# A Nanobody Against a β-Sheet Face of 3-Phosphoglycerate Kinase

A leucine with glutamates for neighbours marked this site on a gammaproteobacterial 3-phosphoglycerate kinase, setting a hydrophobic side chain beside negative charge. The structures were computed, and each effect was judged from a prediction of the interface, with nothing measured in a laboratory.

Target, possibly a single domain: MKLWSWLMLLIFTSCANTYGDFLPIDLDGNYRDVGIRVDASYIGNLAAIELENTSNDLLDCKGVFHSGPEQDVIRRVVLAPGSETLLSAKFFRHVIRLKININCEVSS

Starting nanobody: DVQLQASGGGSVQAGGSLRLSCVASQNVSIFLLLGWYRQVPGSQRERVALILGEYTGYAGSVEGRFTISRDNAKNSIYLQMNNLKPEDSAVYYCRAALYPFYWGQGTQVTVSS

Predicted complex (target, then binder):
Amino acid sequence: MKLWSWLMLLIFTSCANTYGDFLPIDLDGNYRDVGIRVDASYIGNLAAIELENTSNDLLDCKGVFHSGPEQDVIRRVVLAPGSETLLSAKFFRHVIRLKININCEVSS
Amino acid sequence: DVQLQASGGGSVQAGGSLRLSCVASQNVSIFLLLGWYRQVPGSQRERVALILGEYTGYAGSVEGRFTISRDNAKNSIYLQMNNLKPEDSAVYYCRAALYPFYWGQGTQVTVSS
Repeated sequence: MKLWSWLMLLIFTSCANTYGDFLPIDLDGNYRDVGIRVDASYIGNLAAIELENTSNDLLDCKGVFHSGPEQDVIRRVVLAPGSETLLSAKFFRHVIRLKININCEVSS
Repeated sequence: DVQLQASGGGSVQAGGSLRLSCVASQNVSIFLLLGWYRQVPGSQRERVALILGEYTGYAGSVEGRFTISRDNAKNSIYLQMNNLKPEDSAVYYCRAALYPFYWGQGTQVTVSS
């Protein structure tokens, strides 16, 4: 009888940190016209956006990560021409639906 | 400053397996995001498998068939690809990101029917 319980526990723990199918992210804001490319993802309670500055300008970017009732996470970065970076946010709960607002403008 | 070298591509029959490797010139444990992406000519690059912090995630089309892993001692990440299908044919790229971030050169995978 006790051997069954261990088999059931092993099954549950083997799936703990592995996730299938990348979920869609609601991305908005003014970034495409100034030459920022965005690739966004979230897994578990972590969200990340990869930003690439494809323009010849120095760009000042602000990202706002929103997940359910939790407080928004704000990240800022200045990207040199041709550079890429990662902005990330960690929430208390698993992210079910992620909304990210990204605004970039030419930095003087 | 971080260089990524992808290898392990090649040709295989449908249903076969391949293991891609990506060796970094620095310790892979410092990166928040490690991943494999693929691109078919004329299409946008798509995410295949990611390690993000302590989590792993997969595109729905490869879940259950592909496995991403990391070996910190060898400064490497891997993509084990099983039960390959012709639609998996692409150039596969590895990636490591923290700040700044880096791409590998890519390795071709071709799956014949």

Numbering is sequential along each chain and follows no antibody scheme. That leucine, target Leu86, lay against the nanobody's CDR1 and CDR3 loops, while nanobody Arg95 paired with target Glu50 and Glu84. CDR2 covered target Phe22, Ile43 and Leu46. All mutations were made in the nanobody, and each variant was compared with the working design, the best so far.

## CDR1 and target Leu86

Threonine in place of Leu32, with isoleucine in place of Leu33, was disfavored by the calculation. Both leucines had rested on target Leu86, and the variant had no reliable placement. β-Branched side chains may have fitted this spot poorly.

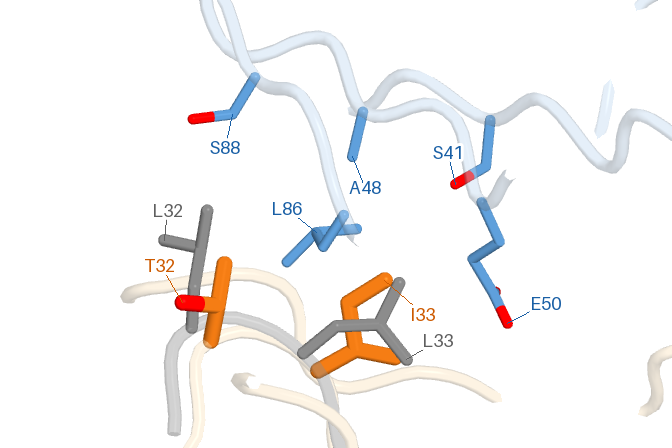
Thr32 and Ile33 near target Glu50 and Leu86, with old side chains gray, new ones orange and target residues blue. Throughout, dashed lines are the polar contacts of just the one model drawn; the text counts only contacts that most of the models share.

Asparagine in place of Leu33 and arginine in place of Leu50 were together predicted to be deleterious. The leucines had covered target Leu86 and Phe22, respectively. No dependable complex emerged, perhaps because polar groups are costly to bury against hydrocarbon.

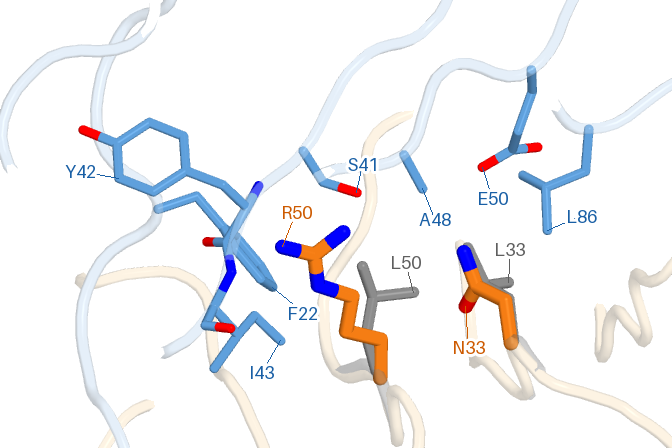
Asn33 and Arg50, laid onto the earlier pose, near target Phe22 and Leu86.

## CDR2 and the target's N-terminal loop

The calculation disfavored tryptophan in place of Leu52 with valine in place of Thr56. Leu52 had touched target Ile43 and Leu46, and Thr56 had hydrogen-bonded to target Thr18. Added bulk or the missing hydroxyl could have mattered, but the new arrangement was uncertain.

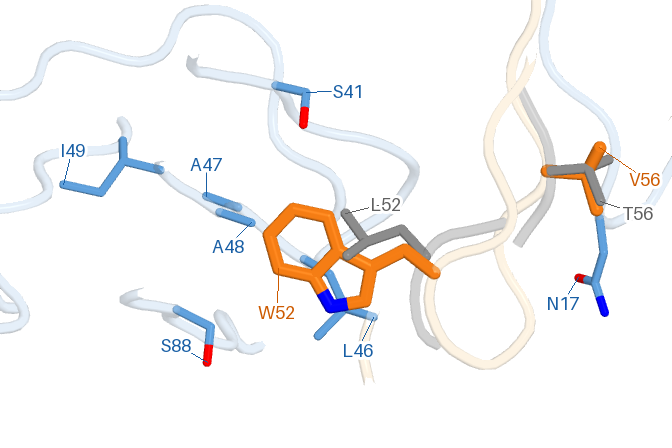
Trp52 and Val56, laid onto the earlier pose, near target Asn17 and Leu46.

Glycine in place of Tyr58, with isoleucine in place of Leu98, was predicted to be neutral and was not kept. Position 58 exchanged backbone hydrogen bonds to target Tyr19 and Asp21 for bonds to Thr18 and Gly20, suggesting that its ring was dispensable here. Position 98 still only grazed target Leu86.

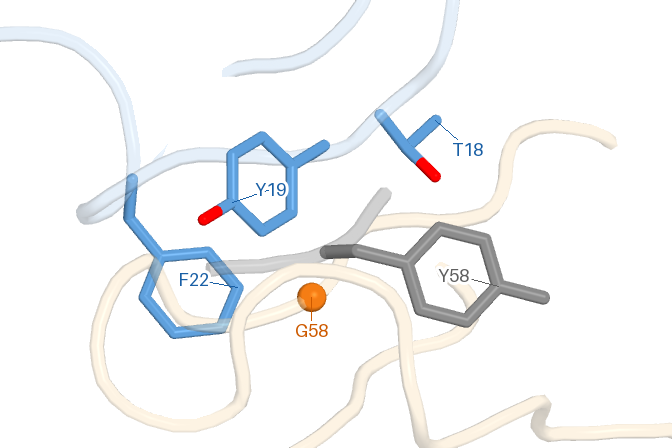
Glycine in place of Tyr58, beside target Thr18, Tyr19 and Phe22.

## CDR2 and CDR3 across the strands

Glutamate in place of Thr56, with glutamine in place of Ala97, was disfavored. Thr56 had bonded to the target loop from Asn17 to Tyr19, and Ala97 had sat against target Leu86. The variant could not be placed with confidence, so crowding by the longer side chains remained a conjecture.

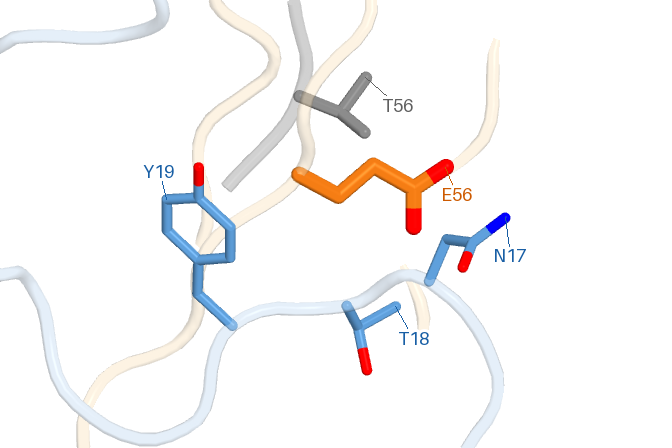
Glutamate in place of Thr56, beside target Asn17, Thr18 and Tyr19.

Phenylalanine in place of Arg95 and isoleucine in place of Tyr99 were predicted to be deleterious. Arg95 had formed salt bridges with target Glu50 and Glu84, while Tyr99 had leaned on target Thr85. No convincing pose remained, plausibly in part because phenylalanine cannot pair with a carboxylate.

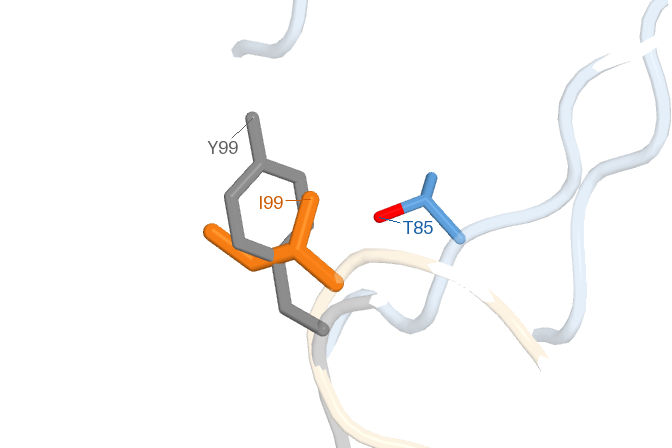
Isoleucine in place of Tyr99, beside target Thr85.

Glycine in place of Tyr55, with leucine in place of Phe101, was favored and gave the new working design. Tyr55 had made broad contact, including with target Asn17, Tyr19 and Ile43. Glycine merely brushed Ile43, and nanobody Thr56 lost its hydrogen bonds to the target loop. Leu101 preserved the packing on target Glu84 and Thr85. These contacts did not explain the gain.

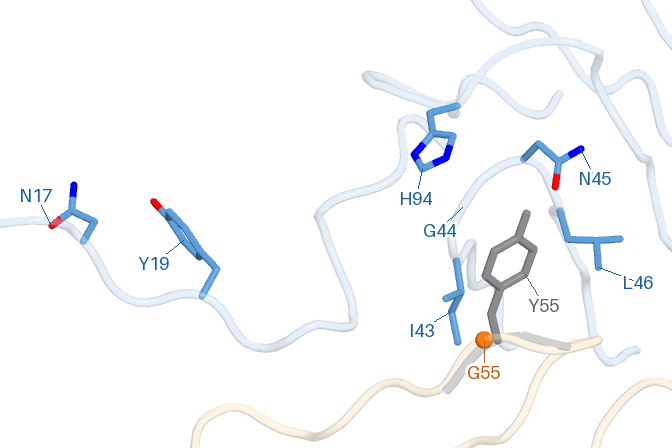
Glycine in place of Tyr55, near target Asn17, Tyr19, Ile43 and Asn45.

## Around target Phe22 and Ile43

Phenylalanine in place of Leu33, with tyrosine in place of Gly57, was disfavored by the calculation. Phe33 retained target Glu50 and Leu86 as partners, and Tyr57 reached target Gly20 and Phe22. However, nanobody Leu32 and Ala59 lost their packing on target Leu86 and Phe22, as though the rings had displaced their neighbours.

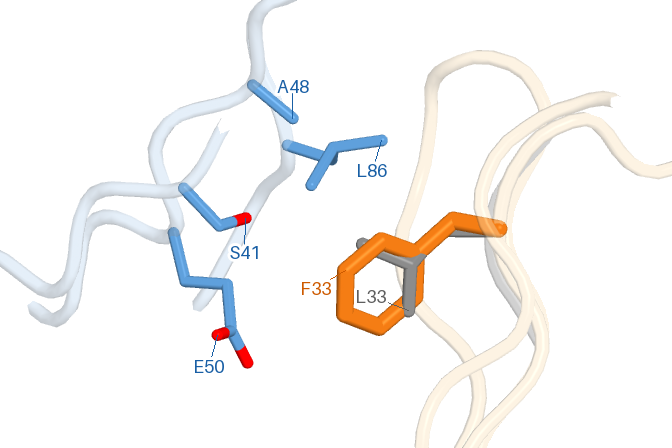
Phenylalanine in place of Leu33, near target Glu50 and Leu86.

Glutamine in place of Leu50 and isoleucine in place of Leu52 were predicted to be deleterious. Gln50 stayed on target Phe22 and added a hydrogen bond to target Ser41, while Ile52 traded target Ala48 for Ser41. The new bond may not have repaid the cost of stripping water from an amide.

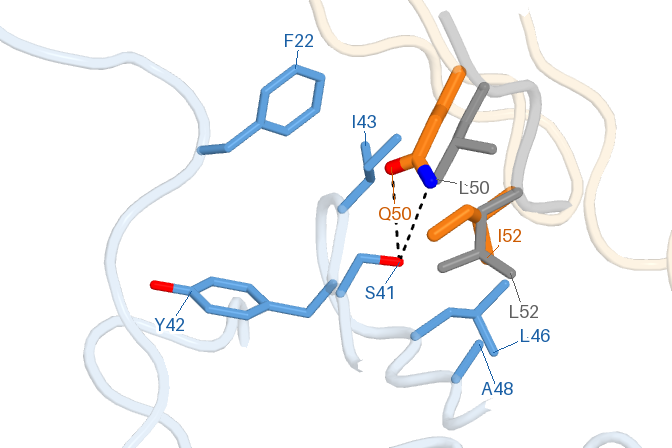
Gln50 and Ile52 near target Phe22, Ser41, Ile43 and Ala48.

The calculation disfavored valine in place of Gly57 with glutamine in place of Leu101. Valine added packing on target Asp21, Phe22 and Ile43. Glutamine hydrogen-bonded to the backbone of target Glu84 but gave up Thr85, hinting that a nonpolar side chain suited that strand better.

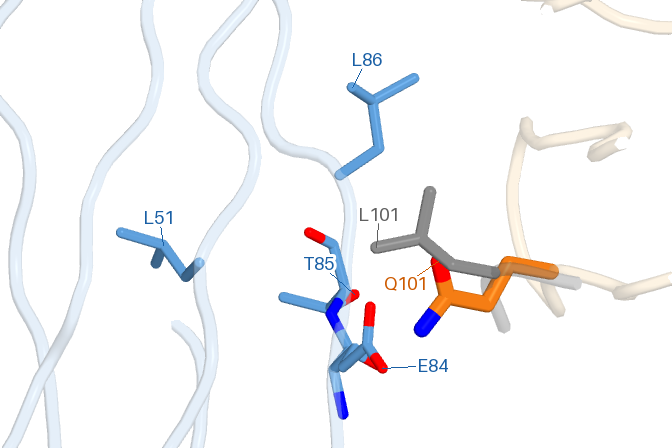
Glutamine in place of Leu101, beside target Glu84, Thr85 and Leu86.

## CDR3 and the target strand from Glu84 to Leu86

Glycine in place of Ala97, with asparagine in place of Pro100, was strongly favored, and both mutations joined the working design. Gly97 lost most of alanine's contact with target Leu86, and position 100 had no lasting partner before or after. Yet Tyr99 gained a backbone-to-backbone hydrogen bond with target Leu86, and Leu101 gained packing on target Glu50 and Leu86. A freer loop may have settled closer to the strand, though neither mutation could be credited alone.

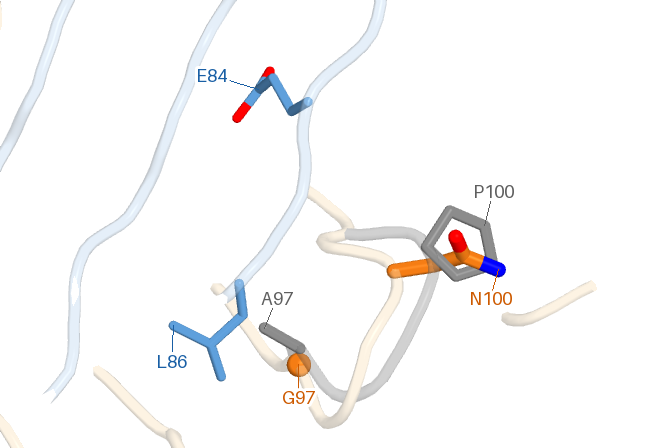
Gly97 and Asn100, shown with target Glu84 and Leu86.

Histidine in place of Gly57 and alanine in place of Leu101 were predicted to be strongly deleterious. The nanobody adopted another pose, with His57 against target Asp39 and Glu50 and Ala101 out of steady contact. Alanine was probably too short to span target Glu50 and the strand as leucine had.

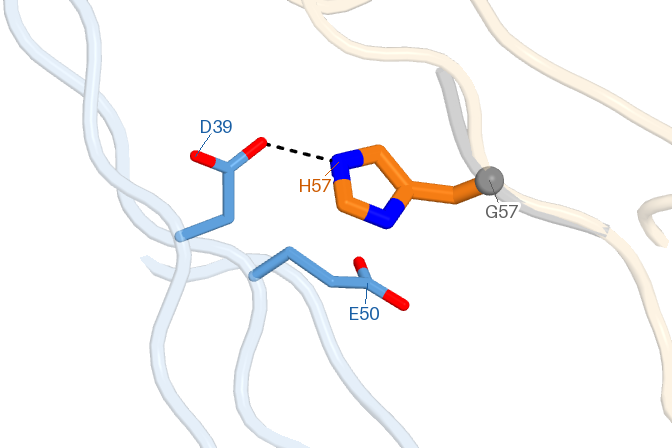
Histidine in place of Gly57 near target Asp39 and Glu50, with the old nanobody laid onto the new pose.

Isoleucine in place of both Tyr58 and Leu101 was strongly disfavored. Ile101 kept leucine's partners, but position 58 lost its backbone bonding to target Asp21, and nanobody Leu33 left target Glu50. These losses may have contributed, although the mutations were not separated.

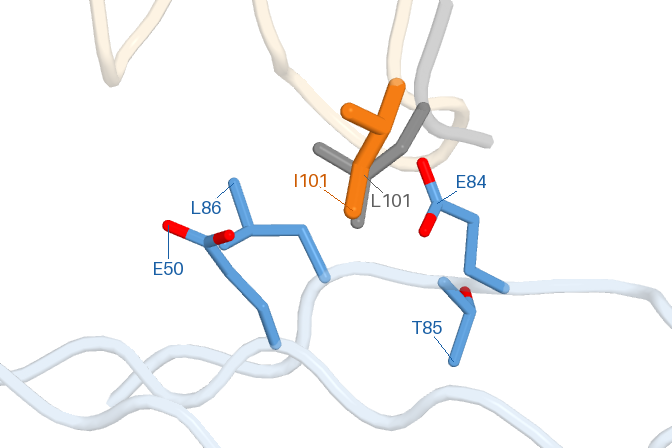
Isoleucine in place of Leu101, near target Glu50, Glu84, Thr85 and Leu86.

The calculation strongly disfavored glycine in place of Tyr58 with proline in place of Leu101. The old residues had engaged target Asp21 and the Leu86 strand, respectively, and the variant found no trustworthy pose. Since Gly58 had been tolerated in an earlier background, suspicion fell on proline's constrained backbone.

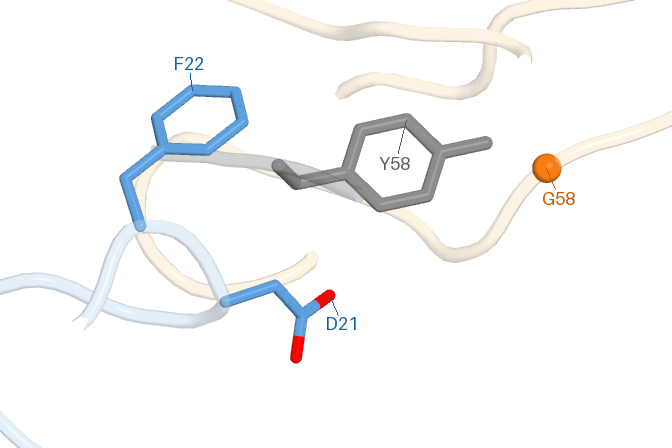
Glycine in place of Tyr58, laid onto the earlier pose, near target Asp21 and Phe22.

## Position 99 of CDR3

Arginine in place of Tyr99, with isoleucine in place of Leu101, was predicted to be strongly deleterious. Tyr99's backbone had bonded to target Thr85 and Leu86. In an altered pose, Arg99 instead formed salt bridges with target Asp39, Glu50, Glu52 and Glu84, close to the like charge of target Arg37, while Ile101 had no stable contact.

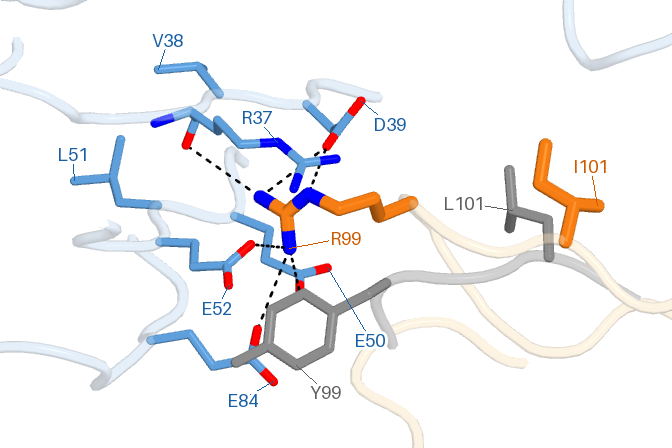
Arg99 and Ile101 with target Arg37, Asp39, Glu50 and Glu84, the old nanobody laid onto the new pose.

Asparagine in place of Thr56, with arginine in place of Tyr99, was also strongly disfavored. Position 56 stayed marginal, while the pose shifted and Arg99 entered the same acidic cluster. The recurrence suggested that arginine drew CDR3 away from its strand, toward salt bridges that did not make up the loss.

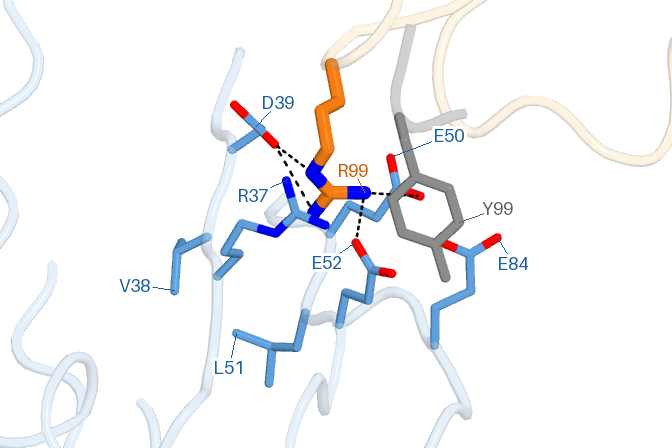
Arginine in place of Tyr99 near target Arg37, Asp39 and Glu52, with the old nanobody laid onto the new pose.

## The target patch from Tyr42 to Ala48

Asparagine in place of Leu52 and phenylalanine in place of Tyr99 were predicted to be strongly deleterious. Phe99 kept the backbone bonds to target Thr85 and Leu86. Leu52 had nestled among target Tyr42, Ile43, Leu46 and Ala48, whereas asparagine reached only Ile43, making lost hydrophobic packing the likelier cause.

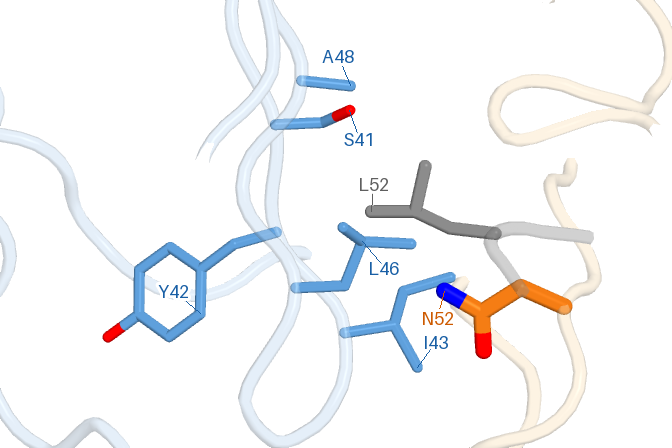
Asparagine in place of Leu52, near target Tyr42, Ile43, Leu46 and Ala48.

Arginine in place of Leu52, with asparagine in place of Tyr58, was strongly disfavored. In a different pose, Arg52 bonded to the backbone of target Ala40, and Asn58 scarcely met target Asp21, to which Tyr58 had bonded. The patch that leucine had filled was presumably a poor home for a charge.

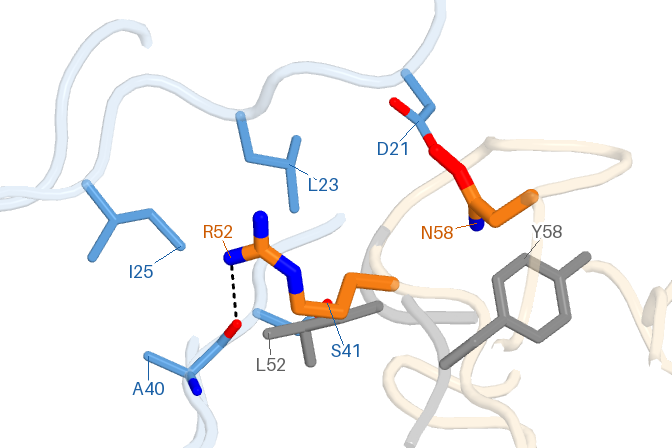
Arg52 and Asn58 near target Asp21 and Ala40, with the old nanobody laid onto the new pose.

## Target Glu50 and Glu84

The calculation strongly disfavored isoleucine in place of Thr56 with tyrosine in place of Arg95. Ile56 gained backbone bonding to target Thr18, while nanobody Tyr58 lost its backbone pairing with target Asp21. Tyr95 touched and hydrogen-bonded to target Glu50, but a neutral phenol was probably a poor substitute for arginine's salt bridges.

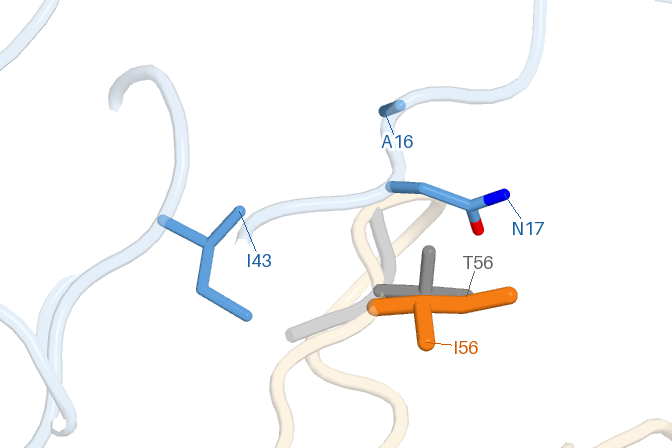
Isoleucine in place of Thr56, near target Ala16, Asn17 and Ile43.

## The whole interface

The best design combined glycine in place of Tyr55 and Ala97, asparagine in place of Pro100, and leucine in place of Phe101. It was strongly favored over the start, and its interface was predicted with confidence.

Final nanobody: DVQLQASGGGSVQAGGSLRLSCVASQNVSIFLLLGWYRQVPGSQRERVALILGEGTGYAGSVEGRFTISRDNAKNSIYLQMNNLKPEDSAVYYCRAGLYNLYWGQGTQVTVSS

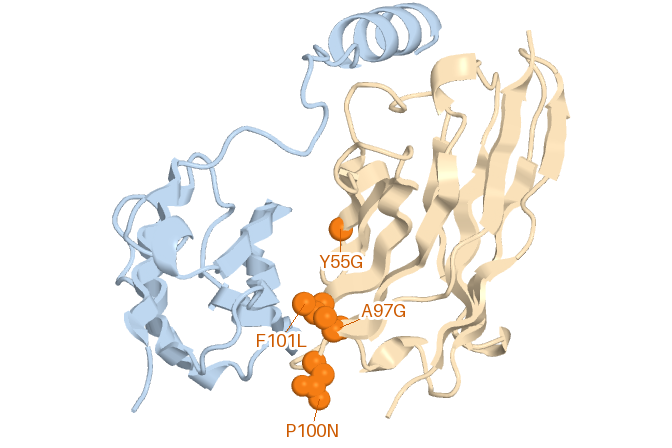
The final complex, with the target pale blue, the nanobody pale orange and the mutated side chains as orange spheres.

Because mutations came in pairs, preferences at single positions remained inferences. The predictions favored leucines on the target's hydrophobic surfaces: nanobody positions 32 and 33 on Leu86, 50 on Phe22, 52 on the patch around Ile43, and 101 along the strand from Glu84 to Leu86. They favored keeping Arg95 against target Glu50 and Glu84, and backbone hydrogen bonds from positions 58 and 99 to target Asp21 and Leu86. Glycines at 55, 57 and 97, with Asn100, accompanied the best fit despite making little contact themselves.

The predictions disfavored variants that replaced those leucines with polar, bulkier or β-branched residues, enlarged Gly57, removed the charge at 95 or put arginine at 99, even when new contacts appeared.